# Minibinder design against a 2'-5' RNA ligase family protein

The target is a 2'-5' RNA ligase family protein from Yeosuana aromativorans, possibly a single domain of it.

Target sequence: MNMSIIKTYNIRIVPTNSTYDDIFGFKKQFITKYGNHPLSNSNPHITLAQFDMDYQYHDKLINFFTQLAYNKTFNLSIEGFKVFPKLLFLDVPVTKEINLIHEQLKTIWVRDLHFKSSLLKISKTPHITISKTFDKATLEASFDFFSKMGYANTFEVNHLILTSREPSKTWDWEQKIILTS

Starting binder, 66 residues: MDRQERLERRIEAALADTDLSERERMREVYAVMREMGVSDDQIDLFADTYDLTAEQTELLREVARE

Co-folded model of the target and the binder:
């Protein structure tokens, strides 16, 4: 029996086309004006779910998660900058398509992979993080600056990204799941 | 130290308190969440923001229903 190798997995939506570039630009503006803060250097994304899992189940996970490709493409809206305790983010209203994917993920996790439901973290409030900051003044200043832009946009979700990392490492593996047009 | 910083430190203290059960920790976290003005319908965003585990998030939802 080989030793357990636990990795962190995240399944996410990545904004497409000019929307990605817009958000990447906002994150760079944040760094330029306020410096590096937690998550300021992360790539733009919307987390759907996150979990830790033993790598021995990696191939089984992919086999079942690639079945999410049967979902049709859909649109998401970005409805402005918002602030939350220590978080600056773009608001993404939940849709029936995201709710369906959440339910499919739960079903795969419990029924097909036989894992405990309490170990799957579903991100039920879709959002795109610009940065976290522990400094209240920075949070307030950045919100004042970004909210004046009035940014809103819509983009097509045509794929999902399943990614993994070792503890304390960067995301260094990914699998694209192309949705049905 | 302002009010927001004191509330943040209470969350950190609760999460680190080895004398409490996980449910007792989540009760304190929930109390702080409410003092921050975060409503129950924002629990999932709160849990994401404070890097709670899936198990801690479910306990937080359970505590909110008490």
């Amino acid at each position: 029996m080989n030793m357990s190798i636990i990795k962190t997995y995240n399944i996410r939506i990545v904004p497409t086309n000019s929307t990605y570039d817009d958000i990447f630009g906002f994150k760079k503006q944040f760094i330029t004006k306020y410096g590096n803060h937690p998550l300021s250097n992360s790539n733009p994304h919307i987390t759907l779910a996150q979990f830790d899992m033993d790598y021995q189940y990696h191939d089984k996970l992919i086999n079942f998660f690639t079945q999410l490709a049967y979902n049709k493409t859909f649109n998401l809206s970005i409805e402005g900058f918002k602030v939350f305790p220590k978080l600056l983010f773009l608001d993404v209203p939940v849709t029936k398509e995201i709710n369906l994917i959440h339910e499919q993920l739960k079903t795969i996790w419990v029924r097909d992979l036989h894992f405990k439901s309490s170990l799957l973290k579903i991100s039920k409030t879709p959002h795109i993080t610009i940065s976290k900051t522990f400094d209240k003044a920075t949070l307030e200043a950045s919100f004042d600056f970004f909210s004046k832009m009035g940014y809103a946009n819509t983009f097509e979700v045509n794929h999902l990204i399943l990614t993994s990392r070792e503890p304390s490492k960067t995301w260094d593996w990914e699998q694209k799941i192309i949705l049905t047009s | 130290m302002d009010r927001q910083e004191r509330l943040e430190r209470r969350i950190e203290a609760a999460l680190a308190d080895t004398d409490l059960s996980e449910r007792e920790r989540m009760r304190e976290v929930y109390a702080v969440m409410r003092e921050m003005g975060v409503s129950d319908d924002q629990i999932d965003l709160f849990a994401d923001t404070y890097d709670l585990t899936a198990e801690q998030t479910e306990l937080l939802r359970e505590v909110a229903r008490e």

The site combines a hydrophobic patch (target F84, P85, L87 and F89), the stretch from S117 to H127, and several lysines: K86, K121, K124, K132 and K136. The binder meets it mainly through helices 3 and 4. All structures and effects here are predicted, and none rests on measurement.

Each trial mutates the working design, meaning the best so far. Mutations always refer to the binder.

## 1. Q4E

Q4E is flagged as a predicted affinity loss. In helix 1, Q4 only grazes target P85, whereas glutamate forms a salt bridge with target K136. However, binder M36 and V38 lose contact with P85, and binder L45 with target F89. The new charge pair may not repay that lost hydrophobic contact, and the mutation is dropped.

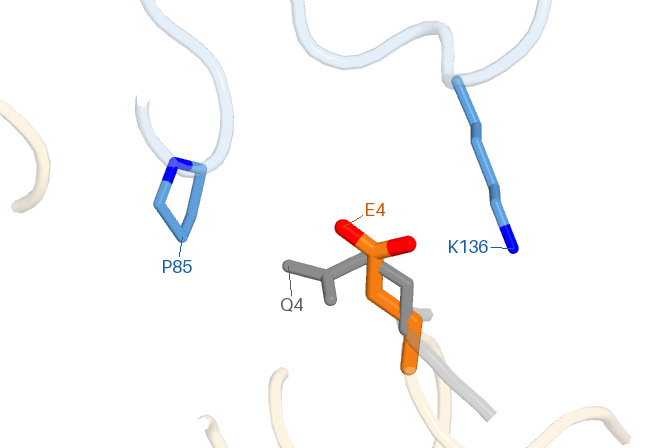
Q4E near target P85 and K136, with the old side chain gray, the new one orange and target residues blue. Only one of the repeated predictions is pictured each time, with dashes for its possible hydrogen bonds; only those that persist from model to model count as bonds in the text.

## 2. Y50F

In the model, Y50F seems to leave affinity about where it was. This helix 3 ring lies against target K86 with or without its hydroxyl, and phenylalanine also reaches P85. The hydroxyl appears dispensable, but the working design keeps Y50.

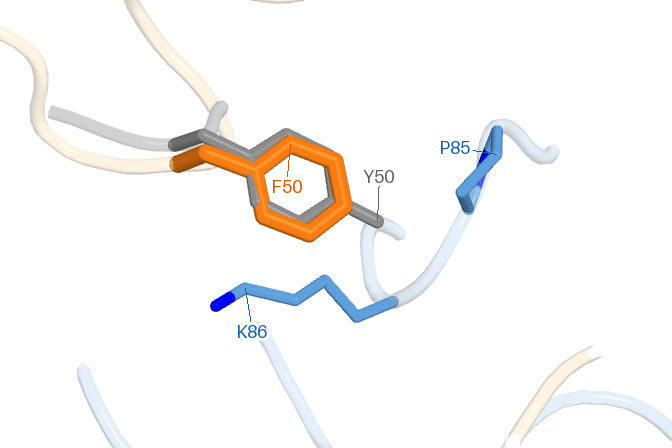
Y50F beside target P85 and K86.

## 3. R61E

For this binder, R61E is predicted to help binding. Arginine in helix 4 puts a positive charge near target K124, and glutamate turns that likely repulsion into a salt bridge. Binder D44 also gains hydrogen bonds to target K124 and T125, although binder A47 loses its backbone bond to K121. R61E is carried forward.

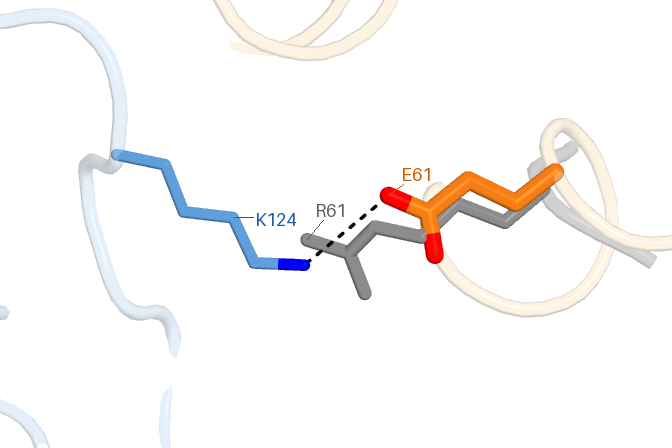
R61E next to target K124.

## 4. E12R/R25K/R34Q/L45M

With E12R/R25K/R34Q/L45M present, the binder's hold is expected to loosen sharply. Positions 12, 25 and 34, in helices 1 and 2, have no steady target contact before or after. In helix 3, methionine touches the same target residues as leucine: F84, F89, T125 and H127. The contacts do not explain the loss, and the set is dropped.

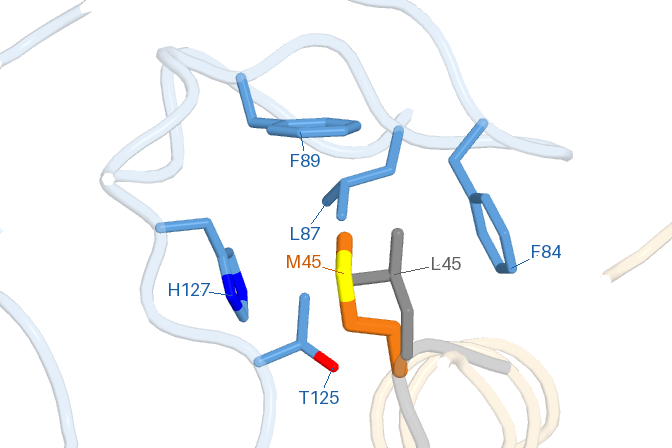
L45M among target F84, L87, F89, T125 and H127.

## 5. T49I

The T49I form is predicted to grip the target much less tightly. In helix 3, isoleucine keeps threonine's contacts with target F84 and K86 and its backbone hydrogen bond to K132, and adds L87. Binder E8 gains a salt bridge to K86, but M36 and V38 come away from target P85. The larger side chain may nudge the binder out of position, so T49 stays.

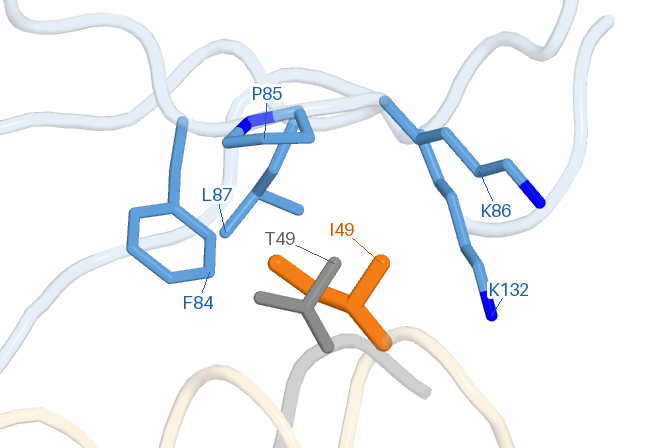
T49I with target F84, P85, K86, L87 and K132.

## 6. L45V

L45V raises a flag for a large predicted affinity loss. Leucine spans target F84, F89, T125 and H127, while with valine the model cannot place the binder reliably. A shorter, beta-branched side chain probably fails to fill this space and also suits a helix less well. L45 is retained.

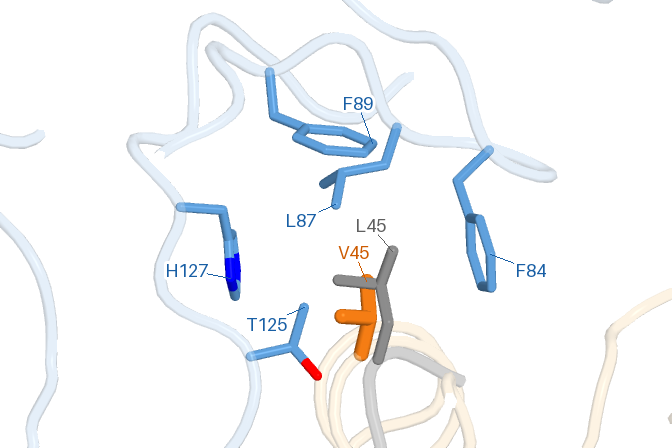
L45V facing target F84, L87, F89, T125 and H127.

## 7. E8Q

It would seem from the prediction that E8Q lowers affinity. Glutamine in helix 1 sits closer against target K86 than glutamate does, but gives up a negative charge beside that lysine. Binder D48 also trades its salt bridge with target K121 for a hydrogen bond to H127, and contacts with P85 and F89 are lost. Weaker charge pairing may contribute, and E8 stays.

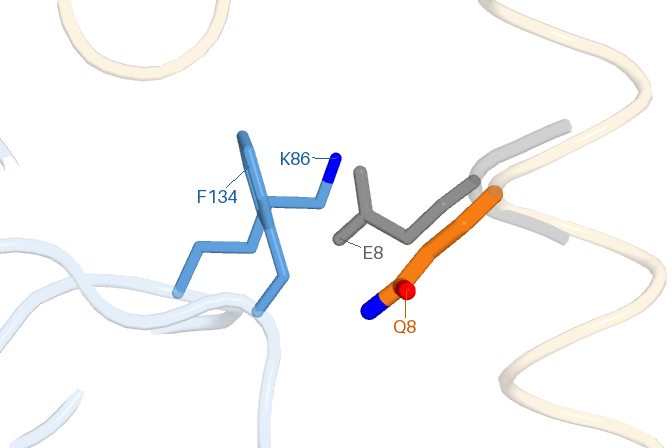
E8Q near target K86 and F134.

## 8. D44E/T49Y/A54D/E61R

D44E/T49Y/A54D/E61R is predicted to hinder binding severely, and no dependable complex emerges. The set lengthens the aspartate bonded to target K124 and T125, puts a bulky ring at 49, charges the small alanine next to target K121, and restores the arginine that faced K124. Any of these could hurt, and none is kept.

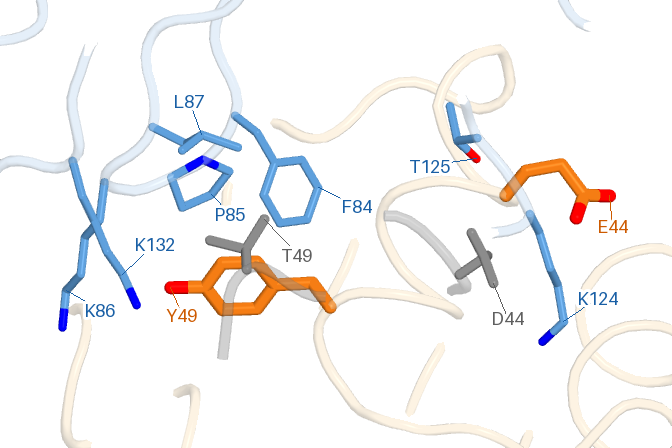
T49Y and D44E with target F84, K86, L87, K124, T125 and K132.

## 9. E58F

Provided E58F is present, the modelled hold on the target tightens. Glutamate in helix 4 only brushes target S118, while phenylalanine rests against it, plausibly covering more surface. Binder E8 gains contact with target K86 and D48 a backbone bond to K132. Contacts with P85 and F89 slip here too, so losing them is not always decisive. E58F joins the working design.

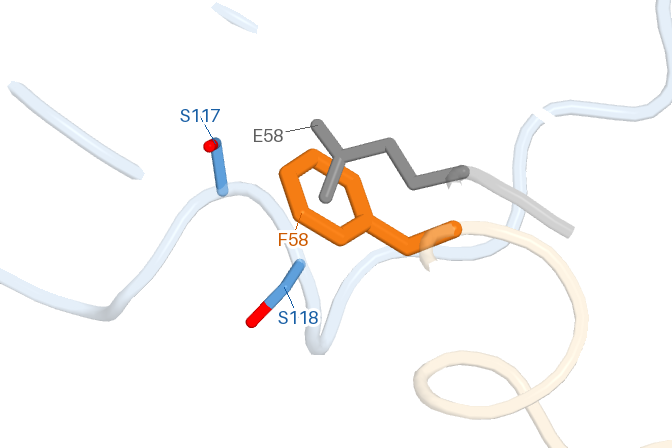
E58F beside target S117 and S118.

## 10. F46W/D48T/F58I/E61Q

The F46W/D48T/F58I/E61Q form has a far weaker predicted grip. Tryptophan in helix 3 adds target P85 to its F84 contact, and isoleucine still meets S118. But T48 loses the salt bridge to target K121, and Q61 the one to K124. Those losses are a plausible cause, despite new bridges from binder D2 and E12 to target K136 and K86. The set is dropped.

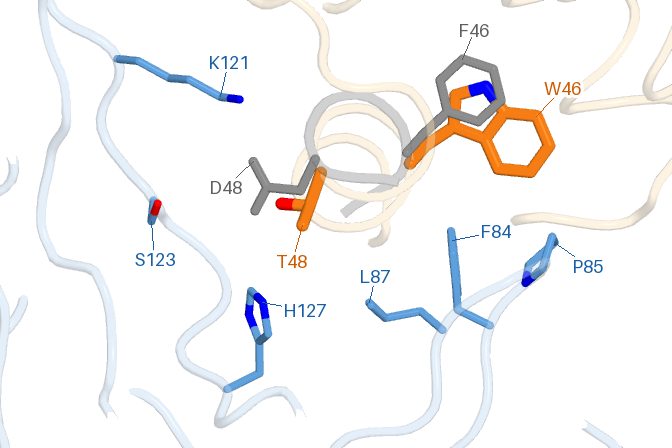
D48T and F46W with target F84, P85, L87, K121, S123 and H127.

## 11. Q42T/L45M/T49V/Y50F

Q42T/L45M/T49V/Y50F is flagged as a predicted affinity gain. T42, in the loop before helix 3, keeps the contact with target F84, and F50 stays against K86. M45 regains target F89, V49 adds K86 and L87, and binder V38 returns to P85.

Fuller coverage of the hydrophobic patch may explain the gain. Valine is about threonine's size, so it could add nonpolar contact without isoleucine's bulk. No single mutation can take the credit, and L45M also appears in the unfavorable set of trial 4. All four are carried forward.

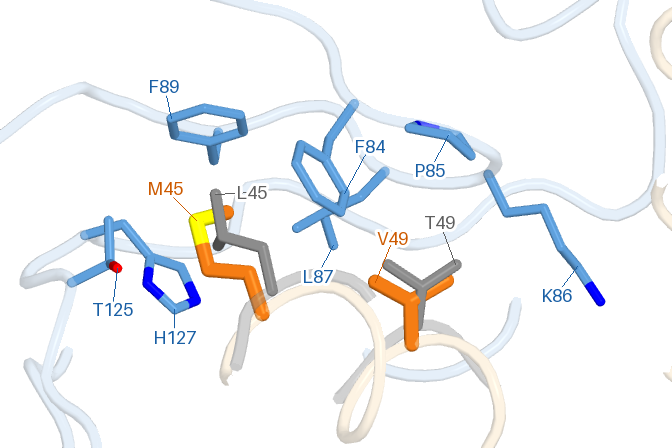
L45M and T49V against target F84, P85, K86, L87, F89, T125 and H127.

## 12. V49E

V49E appears to leave computed affinity much lower. Glutamate gains contact with target P85 and a hydrogen bond to the K86 backbone, but gives up valine's contacts with F84 and L87. A carboxylate probably suits this nonpolar spot poorly, even with lysines nearby. V49 stays.

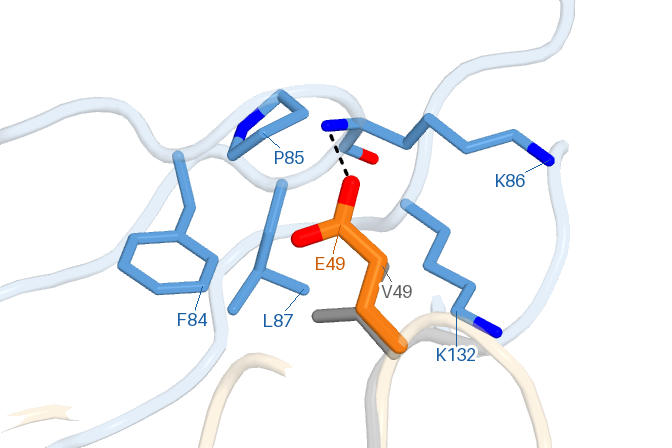
V49E with target F84, P85, K86, L87 and K132.

## 13. E55A

For this binder, E55A is expected to hinder binding greatly. Glutamate in helix 4 lies against target L119, and the alanine variant has no reliable bound arrangement. The longer side chain may support this end of the interface, though one contact hardly explains so large an effect. E55 is kept.

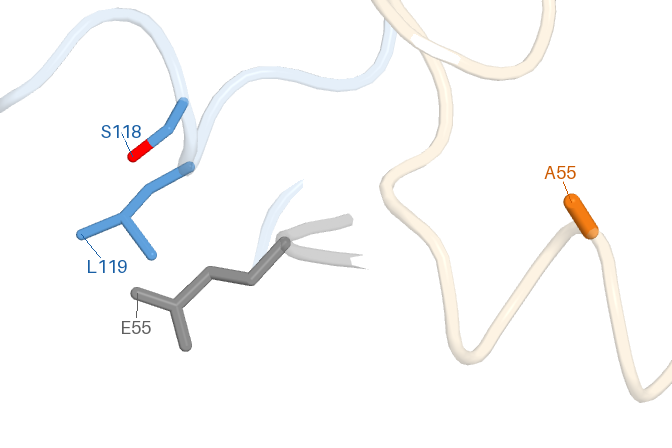
E55A near target S118 and L119, with the variant overlaid on the earlier design's pose.

## 14. F58Y

With F58Y in place, predicted binding holds about steady. Both rings rest against target S118, and the hydroxyl adds no new contact, which suggests that the ring does the work. The working design keeps F58.

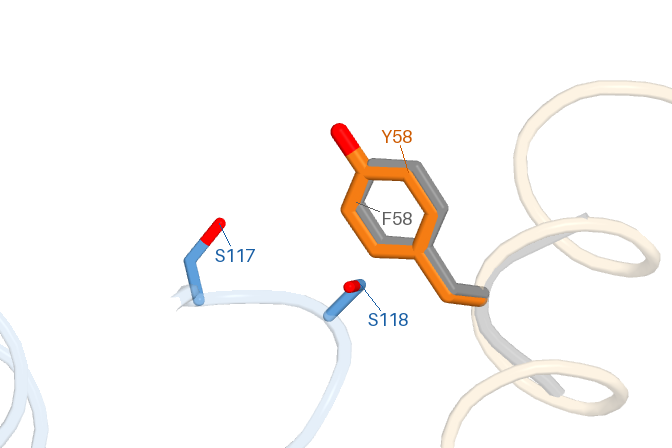
F58Y beside target S117 and S118.

## 15. D2S/Q4E/T42Q/F58E

The D2S/Q4E/T42Q/F58E form grips far less tightly in the model. Near the binder's N-terminus, S2 loses a salt bridge to target K136 while E4 gains one. Q42 still meets target F84, but E58 has only slight contact with S118. The result agrees with trials 1 and 9, which disfavor glutamate at 4 and 58, although the effects cannot be separated here. The set is dropped.

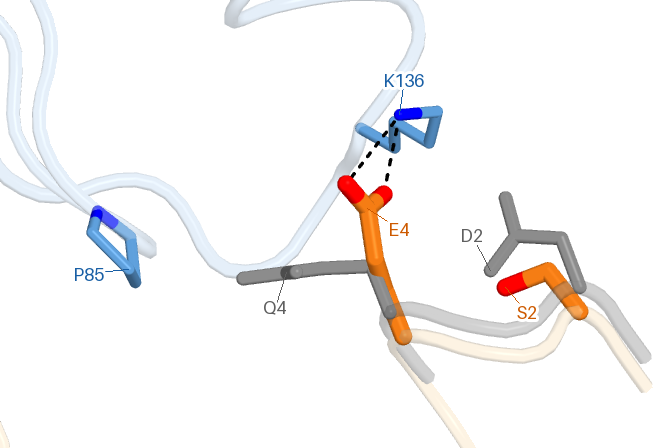
Q4E and D2S near target P85 and K136.

## 16. E61D

E61D is flagged as making little predicted difference to affinity. The shorter aspartate still forms the salt bridge with target K124, so charge seems to matter more than length here. E61 stays.

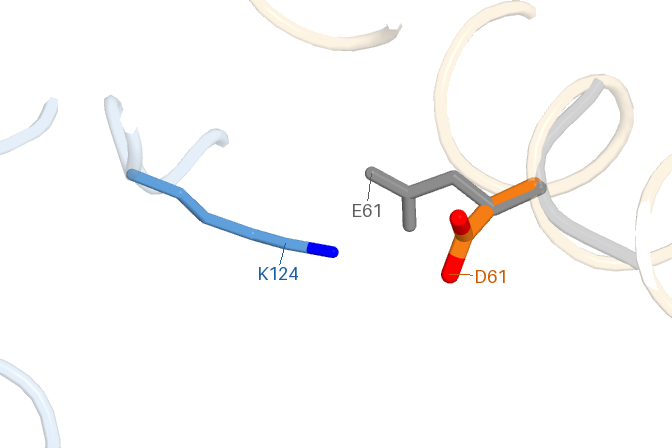
E61D next to target K124.

## 17. D44I

The prediction suggests that D44I leaves affinity far lower. In helix 3, aspartate hydrogen-bonds to the backbone of target K124 and T125 and to the T125 side chain. Isoleucine still touches K124 but makes none of these bonds, probably leaving polar groups on the target without a partner. D44 is retained.

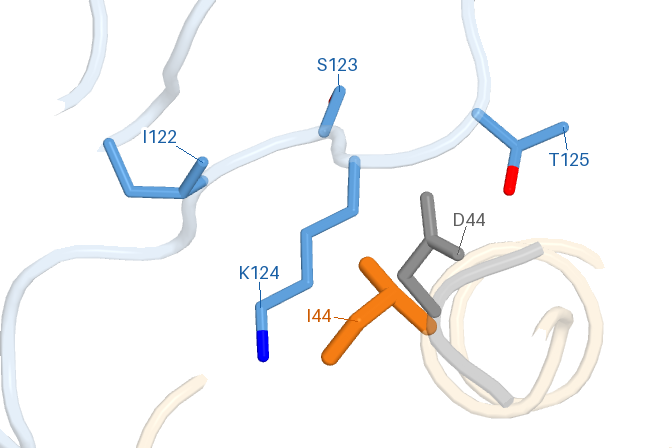
D44I with target I122, S123, K124 and T125.

## The resulting design

The best design overall comes from trial 11 and carries Q42T/L45M/T49V/Y50F/E58F/R61E. Its modelled interface is confident, and it is predicted to bind far better than the start.

Final sequence: MDRQERLERRIEAALADTDLSERERMREVYAVMREMGVSDDTIDMFADVFDLTAEQTFLLEEVARE

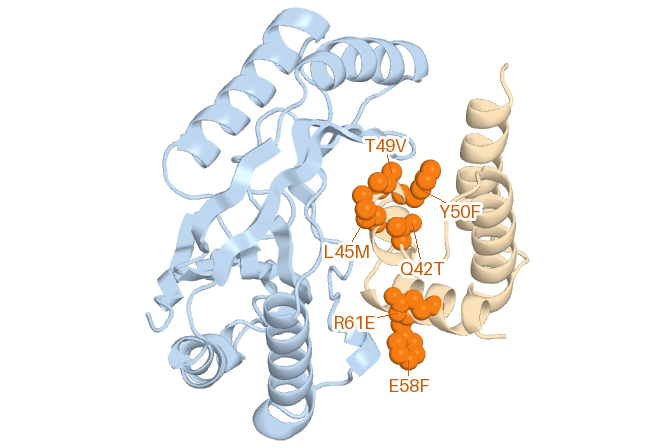
The final complex, with the target pale blue, the binder pale orange and side chains that differ from the start as orange spheres.

## What the target wants

The predictions favor a closely fitted nonpolar center on binder helix 3. Position 45 suits leucine or methionine, long enough to span target F84, F89, T125 and H127. Position 49 suits a compact threonine or valine, and position 50 accepts either tyrosine or phenylalanine against target K86.

Around that center, they favor well-placed acids: D44 for hydrogen bonds to target K124 and T125, and glutamate or aspartate at 61 to pair with K124. Binder D48 and D51 pair with target K121 and K132, though neither is tested alone, and E8 is preferred to glutamine near K86. On helix 4, the models favor keeping E55 against target L119 and placing an aromatic ring at 58 against S118.

The predictions argue against shortening 45 or 55, adding bulk or charge at 49, making 44 hydrophobic, and putting a positive charge opposite target K124. An extra salt bridge is no guarantee of better predicted binding, as Q4E shows, so each new contact has to be weighed against what shifts elsewhere.